The binder covers a largely nonpolar patch on the Pseudomonas K(+)/H(+) antiporter NhaP2, where a short helix lies beside strand and loop residues, with several acidic side chains nearby. All structures and outcomes here are computed rather than measured, with effects on binding inferred from how the interfaces of modelled complexes score.

Target sequence: MFSQAPQRGLDLRFFGDFVLEGDAQLGAVSALYGLKLEGIDPDMPLSRFITQKVGGAPVVGDQVEWNNTIWTVAVMDGNKIGKVGVRFPEGSRPGPGLFL

Starting minibinder, 93 residues: SQLRLERFRFLATLVGLMGDSEAHRFFMANPDEFMEALSGMEAEMAEAMRAQAVMRNPNSSGAEKRAAMARLFEFVELIKPVIEEQVRRIRQQ

Modelled complex:
Amino acid sequence: MFSQAPQRGLDLRFFGDFVLEGDAQLGAVSALYGLKLEGIDPDMPLSRFITQKVGGAPVVGDQVEWNNTIWTVAVMDGNKIGKVGVRFPEGSRPGPGLFL
Amino acid sequence: SQLRLERFRFLATLVGLMGDSEAHRFFMANPDEFMEALSGMEAEMAEAMRAQAVMRNPNSSGAEKRAAMARLFEFVELIKPVIEEQVRRIRQQ
């Protein structure tokens, strides 16, 4: 449904608790969680990172889990992700580093 | 001065989240101008920095992270027009 006004009225919070710009820097996103980006360009846009995680051409509604957070493609901007929904699941476990 | 560096790094992170690469470039190149432009927001910044600490805590629940992110977004919306105005001022110099 890529028609006019109904799509413009879509509540983007449907895709998550918050919406981030696809052009947000991955390094900035990772800094919010206090995570190191090992071998990953911190200047990479979030849109490219999520596209790589999806593993193909992304479409609205595609979801990936990363860092105990659910990331959903909310808006496409041409052939790239324009906006990403972010959801914080209740009761998320601490990350794998707890085995230390 | 360690507090000033900590505040600068925090603000740089928030500008990076805005998705405006020009604003981030100007911010990083003109630290004194932007820190001065934001100097009246120390209380709001302190609350936002506490919210980031919640986000970075591996023991925070999803509900706690949701509340913390809401506080961070409120602060981003507060600083965004200040950042944008300072970009315009520096561009005109």
């Amino acid at each position: 449904m890529f028609s006019q006004a109904p799509q413009r009225g879509l509540d983007l919070r449907f895709f998550g608790d918050f919406v981030l710009e696809g052009d947000a820097q991955l390094g900035a996103v990772s800094a919010l969680y206090g995570l190191k980006l090992e071998g990953i360009d911190p200047d990479m846009p979030l849109s490219r990172f999520i596209t790589q995680k999806v593993g193909g051409a992304p479409v609205v509604g595609d979801q990936v889990e990363w860092n105990n957070t659910i990331w959903t493609v909310a808006v496409m901007d041409g052939n790239k992700i324009g906006k990403v929904g972010v959801r914080f699941p209740e009761g998320s476990r601490p990350g794998p580093g707890l085995f230390l | 001065s360690q507090l000033r560096l900590e505040r600068f790094r925090f603000l740089a992170t928030l500008v990076g989240l805005m998705g405006d690469s020009e604003a981030h470039r100007f911010f990083m190149a003109n630290p004194d101008e932007f820190m001065e432009a934001l100097s009246g927001m120390e209380a709001e910044m302190a609350e936002a920095m506490r919210a980031q600490a919640v986000m970075r805590n591996p023991n925070s629940s999803g509900a706690e992270k949701r509340a913390a992110m809401a506080r961070l977004f409120e602060f981003v919306e507060l600083i965004k027009p200040v950042i944008e105005e300072q970009v315009r001022r520096i561009r005109q110099q």

At the start, binder helix 1 lies against target A28, V29 and L32, and helices 1 and 2 both meet target Q25. Helix 4 covers target A31 to G34, while helix 5 rests mainly on target F18 and F88. Each design adds substitutions to the current lead, initially this starting sequence, and is compared with it. Substitutions carry forward only when a design takes the lead.

The design with L17A ranks worse. In binder helix 1, L17 sits against target A28, V29 and L32, whereas alanine only grazes A24, A28 and L32. A methyl group is probably too small to cover this nonpolar face.

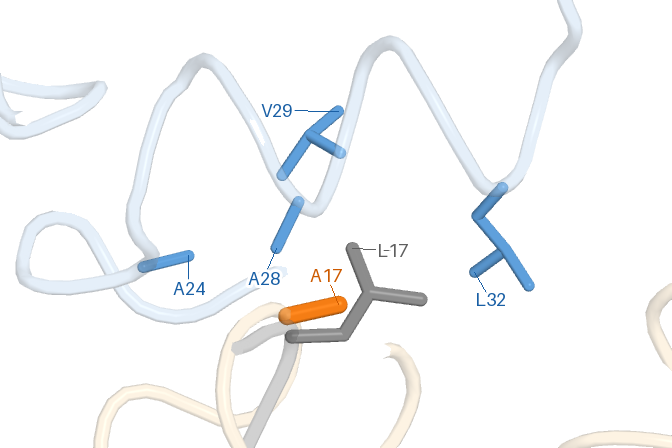
L17A is shown near target A24, A28, V29 and L32, with the old side chain gray, the new one orange and target residues blue. Only one of the repeated predictions is pictured each time, with dashes for its possible hydrogen bonds; the description keeps to bonds found in a majority of the models.

For L17A+A70S+F73L, the predicted effect is negative. Alanine again makes scant contact with the target helix. In binder helix 5, serine only brushes target F18, where A70 was seated, and L73 keeps F18 but does not reach target L20. Nonpolar contact thins in both regions, though L17A alone could account for the decline.

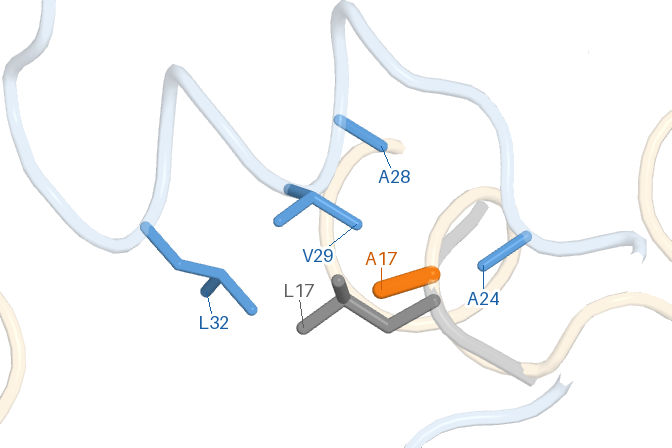
The L17A substitution is shown with target A24, A28, V29 and L32.

With H24F, predicted affinity increases, and this design becomes the current lead. Both the old and new rings in binder helix 2 lean on target Q25. Phenylalanine is less polar than histidine, but the unchanged contacts do not explain the gain.

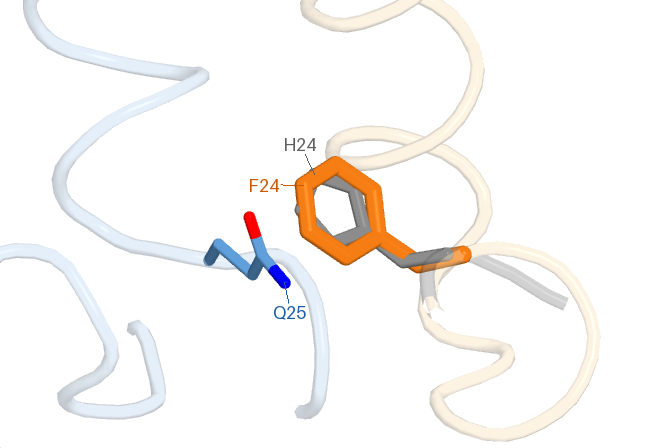
H24F is shown beside target Q25.

F73Y ranks far worse. Binder F73 lies against target F18 and L20, while the tyrosine meets F2 and Q4 near the target's N terminus. Binder M55 and M69 also lose target F88, and A70 loses F18. The added hydroxyl may be poorly suited to the nonpolar site, favoring a different arrangement of the complex.

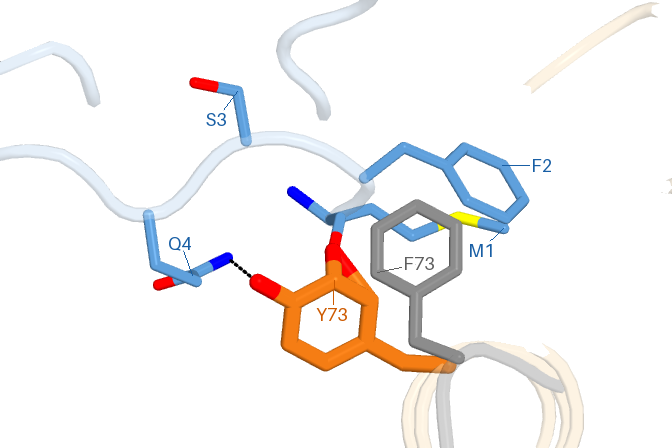
F73Y is shown with target M1, F2, S3 and Q4, with the old binder overlaid on the new pose.

R56P+M69P has a strongly negative predicted effect. In the current lead, binder R56 hydrogen-bonds to the backbone of target A31, and M69 touches target F18, L32 and F88. The variant cannot be placed reliably on the target. Proline lacks a backbone amide hydrogen and plausibly disrupts helices 4 and 5, but the two effects cannot be separated.

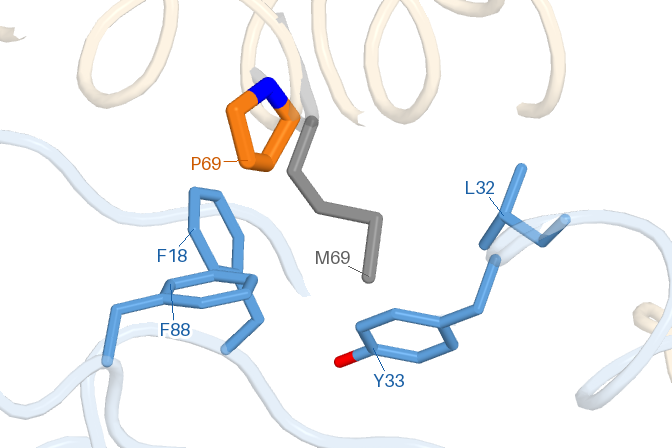
M69P is overlaid on the earlier pose, with target F18, L32, Y33 and F88.

M69N+F73L ranks better and takes the lead, retaining H24F. Binder N69 keeps methionine's contacts with target F18 and F88 but trades L32 for Y33, to which it hydrogen-bonds. L73 holds target F18 without L20, and binder L17 loses target A28. An amide partner for the tyrosine hydroxyl may outweigh these losses, although this design alone cannot assign the credit.

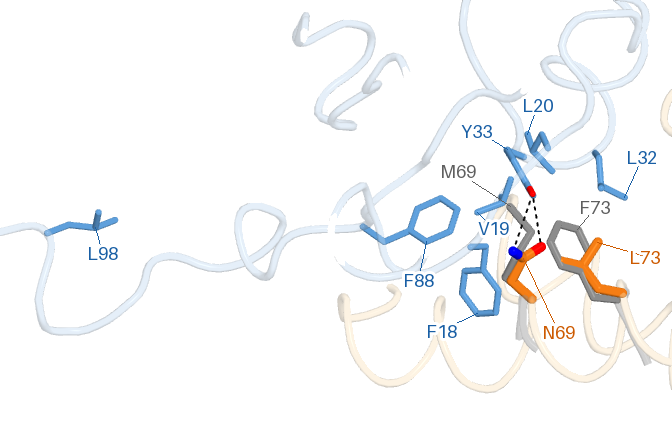
M69N+F73L is shown among target F18, V19, L20, L32, Y33, F88 and L98.

With T13W+F24T+N69H, predicted affinity decreases sharply. Beforehand, binder T13 rests on target A28 and L32, F24 meets Q25, and N69 bonds to Y33. Afterward, the binding geometry is too uncertain to read. Crowding by tryptophan, loss of the ring at 24 and replacement of the amide are all possible causes.

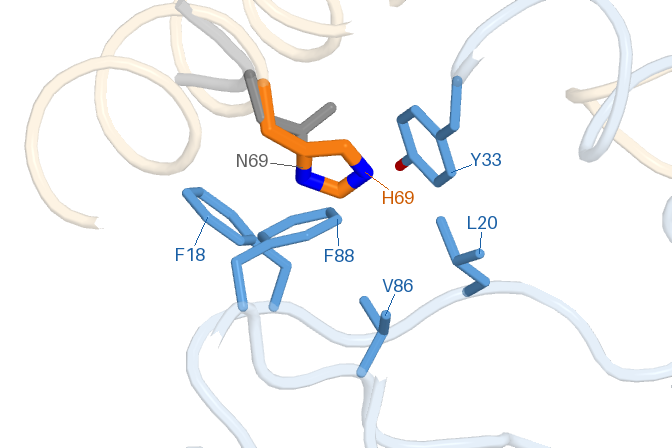
N69H is superimposed on the earlier pose, near target F18, L20, Y33, V86 and F88.

L17K+K65L ranks much worse. Binder L17 normally covers target V29 and L32, and K65 lies along target F88, but no dependable pose emerges for the variant. A charge facing the nonpolar target helix is a likely liability, though K65L may contribute.

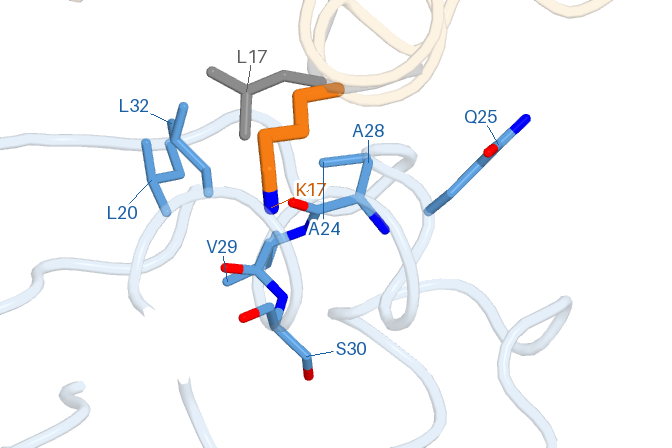
L17K is placed on the earlier pose, with target L20, A24, Q25, A28, V29, S30 and L32.

The predicted effect of L17V+S21K+F24Y is positive, making this the current lead, with N69 and L73 retained. Binder V17 touches target A28 as well as V29 and L32, and nearby T13 gains target A31. Y24 stays against target Q25, while neither serine nor lysine at 21 has a persistent target contact. Valine may let helix 1 settle more snugly, but its contribution is not isolated.

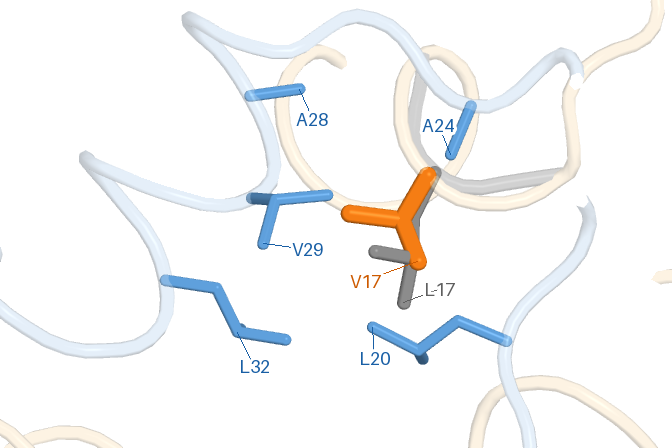
L17V is shown facing target L20, A24, A28, V29 and L32.

A63K leaves the ranking essentially unchanged and is not kept. The backbone of binder A63, in helix 5, hydrogen-bonds to target E90, whereas K63 makes only glancing contact with it. Placing a positive charge near this acid yields no steady salt bridge.

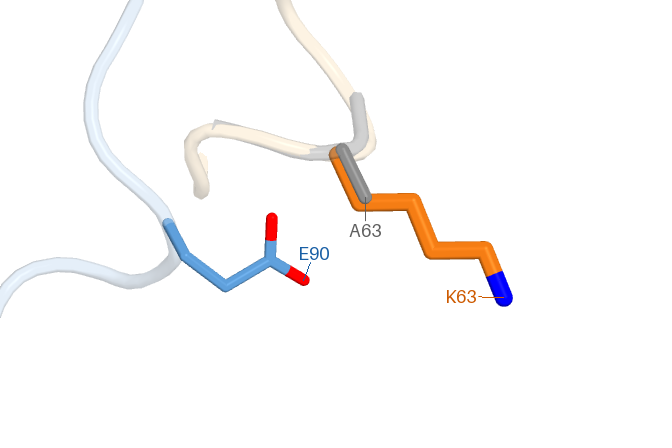
A63K is shown next to target E90.

M55E decreases predicted affinity. In binder helix 4, methionine contacts target Y33 and F88, but glutamate keeps only Y33. Binder R66 also loses its hydrogen bond to the F88 backbone and its salt bridge with target E90. A carboxylate probably suits these aromatic rings less well than a flexible nonpolar chain does.

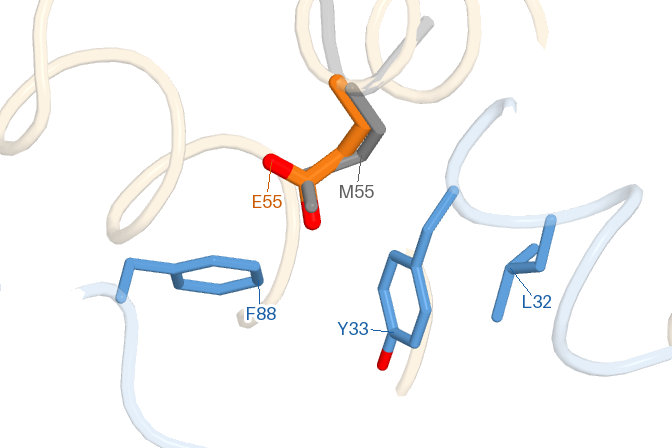
M55E is shown with target L32, Y33 and F88.

G16L+K65N ranks worse. Binder L16 preserves glycine's backbone hydrogen bond with target Q25 and adds contact with Q25 and A28, while N65 remains against target F88. However, binder T13 loses target A31 and Y24 loses Q25. The added bulk may displace neighboring contacts, although an effect of K65N cannot be excluded.

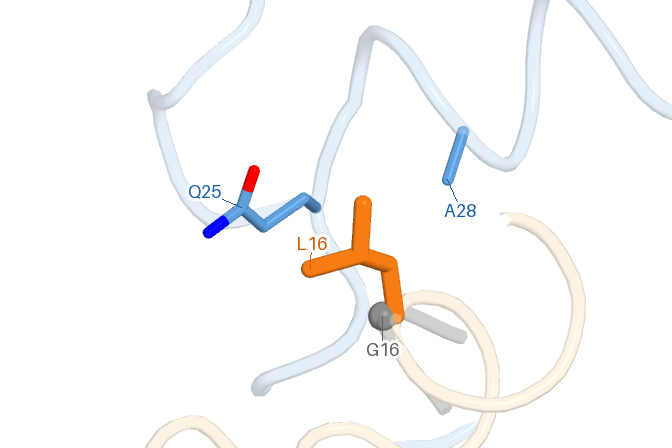
G16L is shown beside target Q25 and A28.

For A70L, the predicted effect is about neutral, so the current lead stands. Either side chain rests on target F18, and binder R66 loses contact with target D17. The position appears to tolerate a larger nonpolar group without benefiting from it.

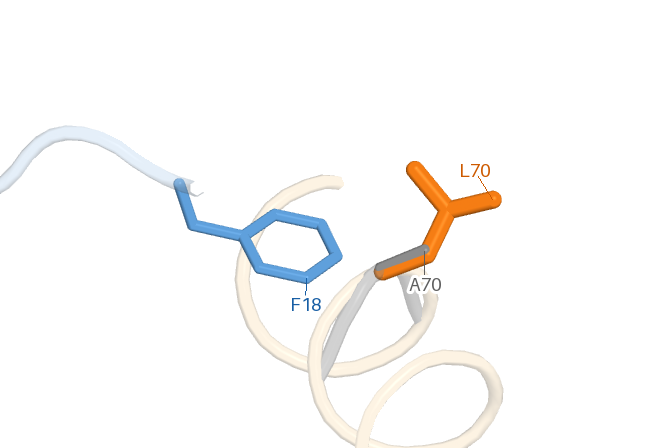
A70L is shown against target F18.

The reversion N69M ranks far worse. Methionine again contacts target F18, L32 and F88, giving up both the contact and the hydrogen bond with Y33. This single substitution shows that asparagine matters in the current lead, and suggests that its polar bond is worth more than extra nonpolar contact with L32.

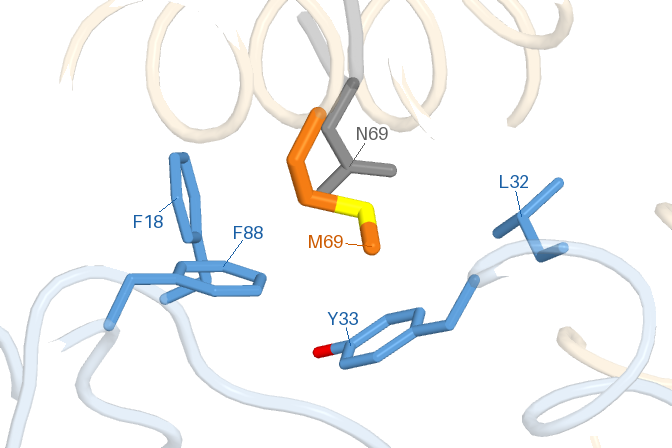
N69M is shown among target F18, L32, Y33 and F88.

With V17K+R66Y, predicted affinity decreases greatly. Binder V17 covers the target helix, while R66 touches target D17, F18 and F88, bonds to the F88 backbone and pairs with E90. The variant's placement is unreliable, so its contacts are unknown. Tyrosine cannot reproduce the salt bridge, and lysine again brings charge to a nonpolar site; either could be responsible.

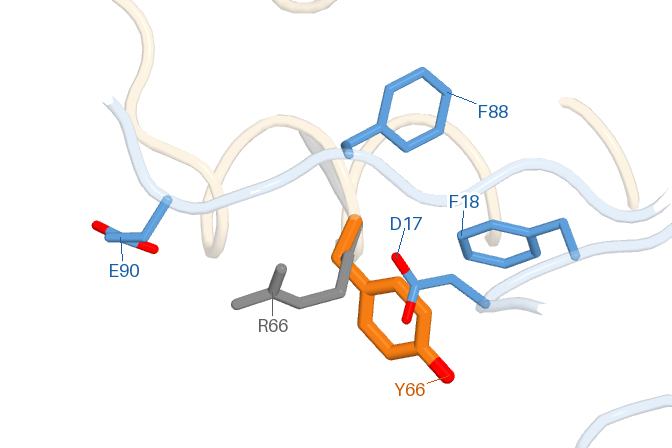
R66Y is overlaid on the earlier pose, with target D17, F18, F88 and E90.

The predicted effect of T13F+G16L+V17I is strongly negative. Binder F13 and I17 keep their predecessors' partners on the target helix, and L16 touches target Q25 and A28, but the backbone bond to Q25 disappears. Binder Y24 also loses Q25, Q52 its bond to target A31, and L72 its contact with target L32. Together, the larger side chains may prop helix 1 away from its seat.

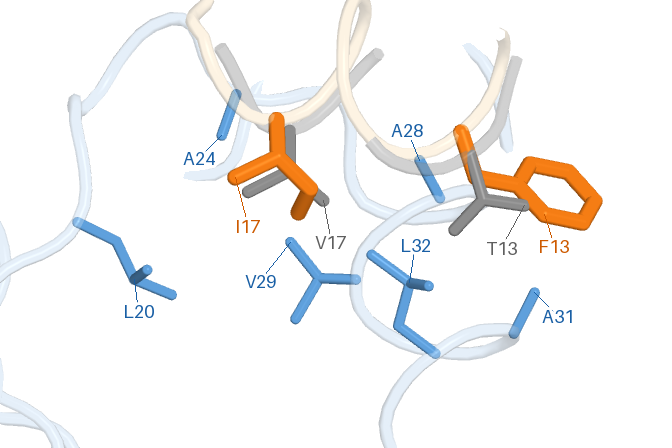
V17I and T13F are shown with target L20, A24, A28, V29, A31 and L32.

R56K+A63K+N69L ranks worse. Binder K56 still touches target G34 but lacks arginine's bond to the A31 backbone, and K63 only skims target E90. L69 keeps target F18 and F88 while losing Y33. Elsewhere, binder L73 gains target L20, but T13 loses A31 and V17 loses V29. Since A63K alone is neutral, the missing hydrogen bonds at 56 and 69 are the likelier causes.

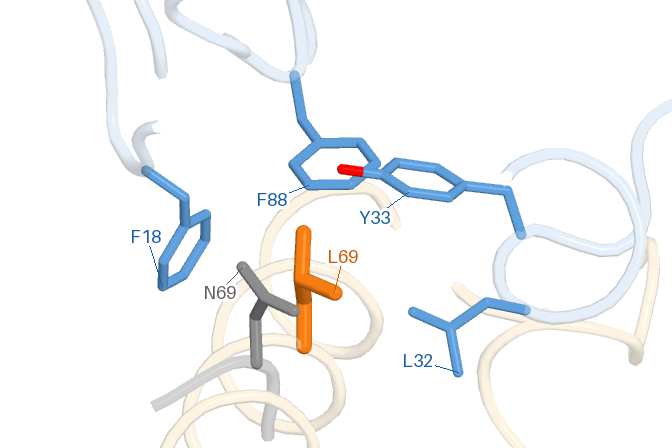
N69L is shown near target F18, L32, Y33 and F88.

M18Q+G19E+M55R brings a large decrease in predicted affinity. In the current lead, binder M18 lightly contacts target E21, loop residue G19 brushes D23 and A24, and M55 sits against Y33 and F88. The variant has no trustworthy pose. Glutamate near target D23 could be repelled, and arginine may fit the methionine site poorly, but neither explanation is tested separately.

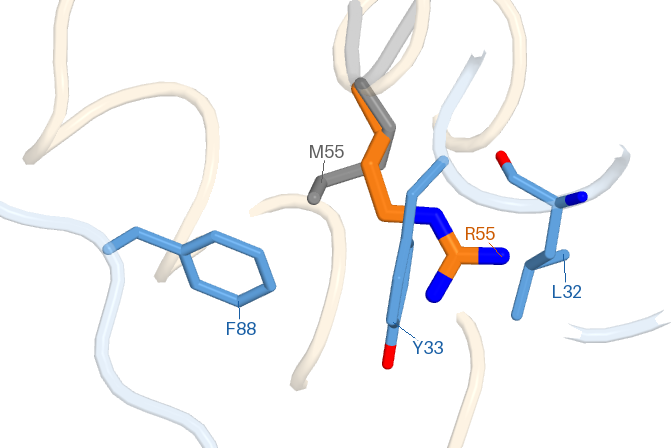
M55R is superimposed on the earlier pose, with target L32, Y33 and F88.

The best design overall is L17V+S21K+H24Y+M69N+F73L relative to the start. It ranks far better than the starting binder, and its interface is predicted with confidence.

Final sequence: SQLRLERFRFLATLVGVMGDKEAYRFFMANPDEFMEALSGMEAEMAEAMRAQAVMRNPNSSGAEKRAANARLLEFVELIKPVIEEQVRRIRQQ

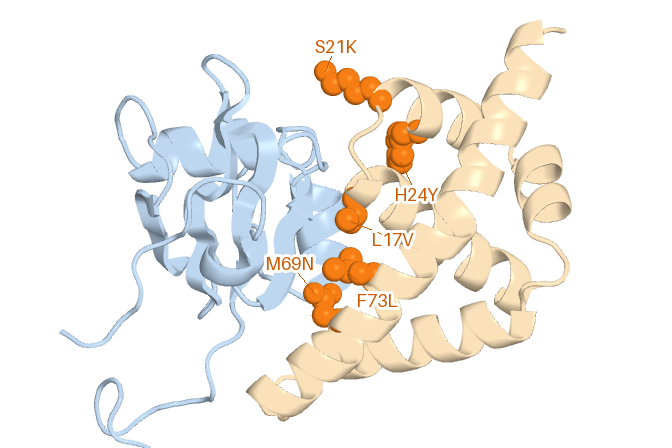
The whole final complex is shown with the target pale blue, the binder pale orange and side chains that differ from the start as orange spheres.

Against this target, the predictions favor closely fitted nonpolar contact supported by specific hydrogen bonds. The clearest preference is asparagine at binder position 69, bonding to target Y33 beside F18 and F88. Around those rings, the favored binder has methionine at 55, leucine at 73 in combination with N69, and alanine or leucine at 70. It also keeps R56 for the target A31 backbone and R66 for F88 and E90, though neither is tested alone.

Over target A28, V29 and L32, the predictions favor a medium-sized nonpolar residue such as valine or leucine at binder position 17, with compact T13 and G16 nearby and phenylalanine or tyrosine at 24 against target Q25. They disfavor alanine at 17, glutamate at 55, methionine in place of N69 and tyrosine at 73. On the weaker evidence of combined substitutions, they also argue against lysine at 17, arginine at 55, prolines in the contacting helices and accumulated bulk along helix 1.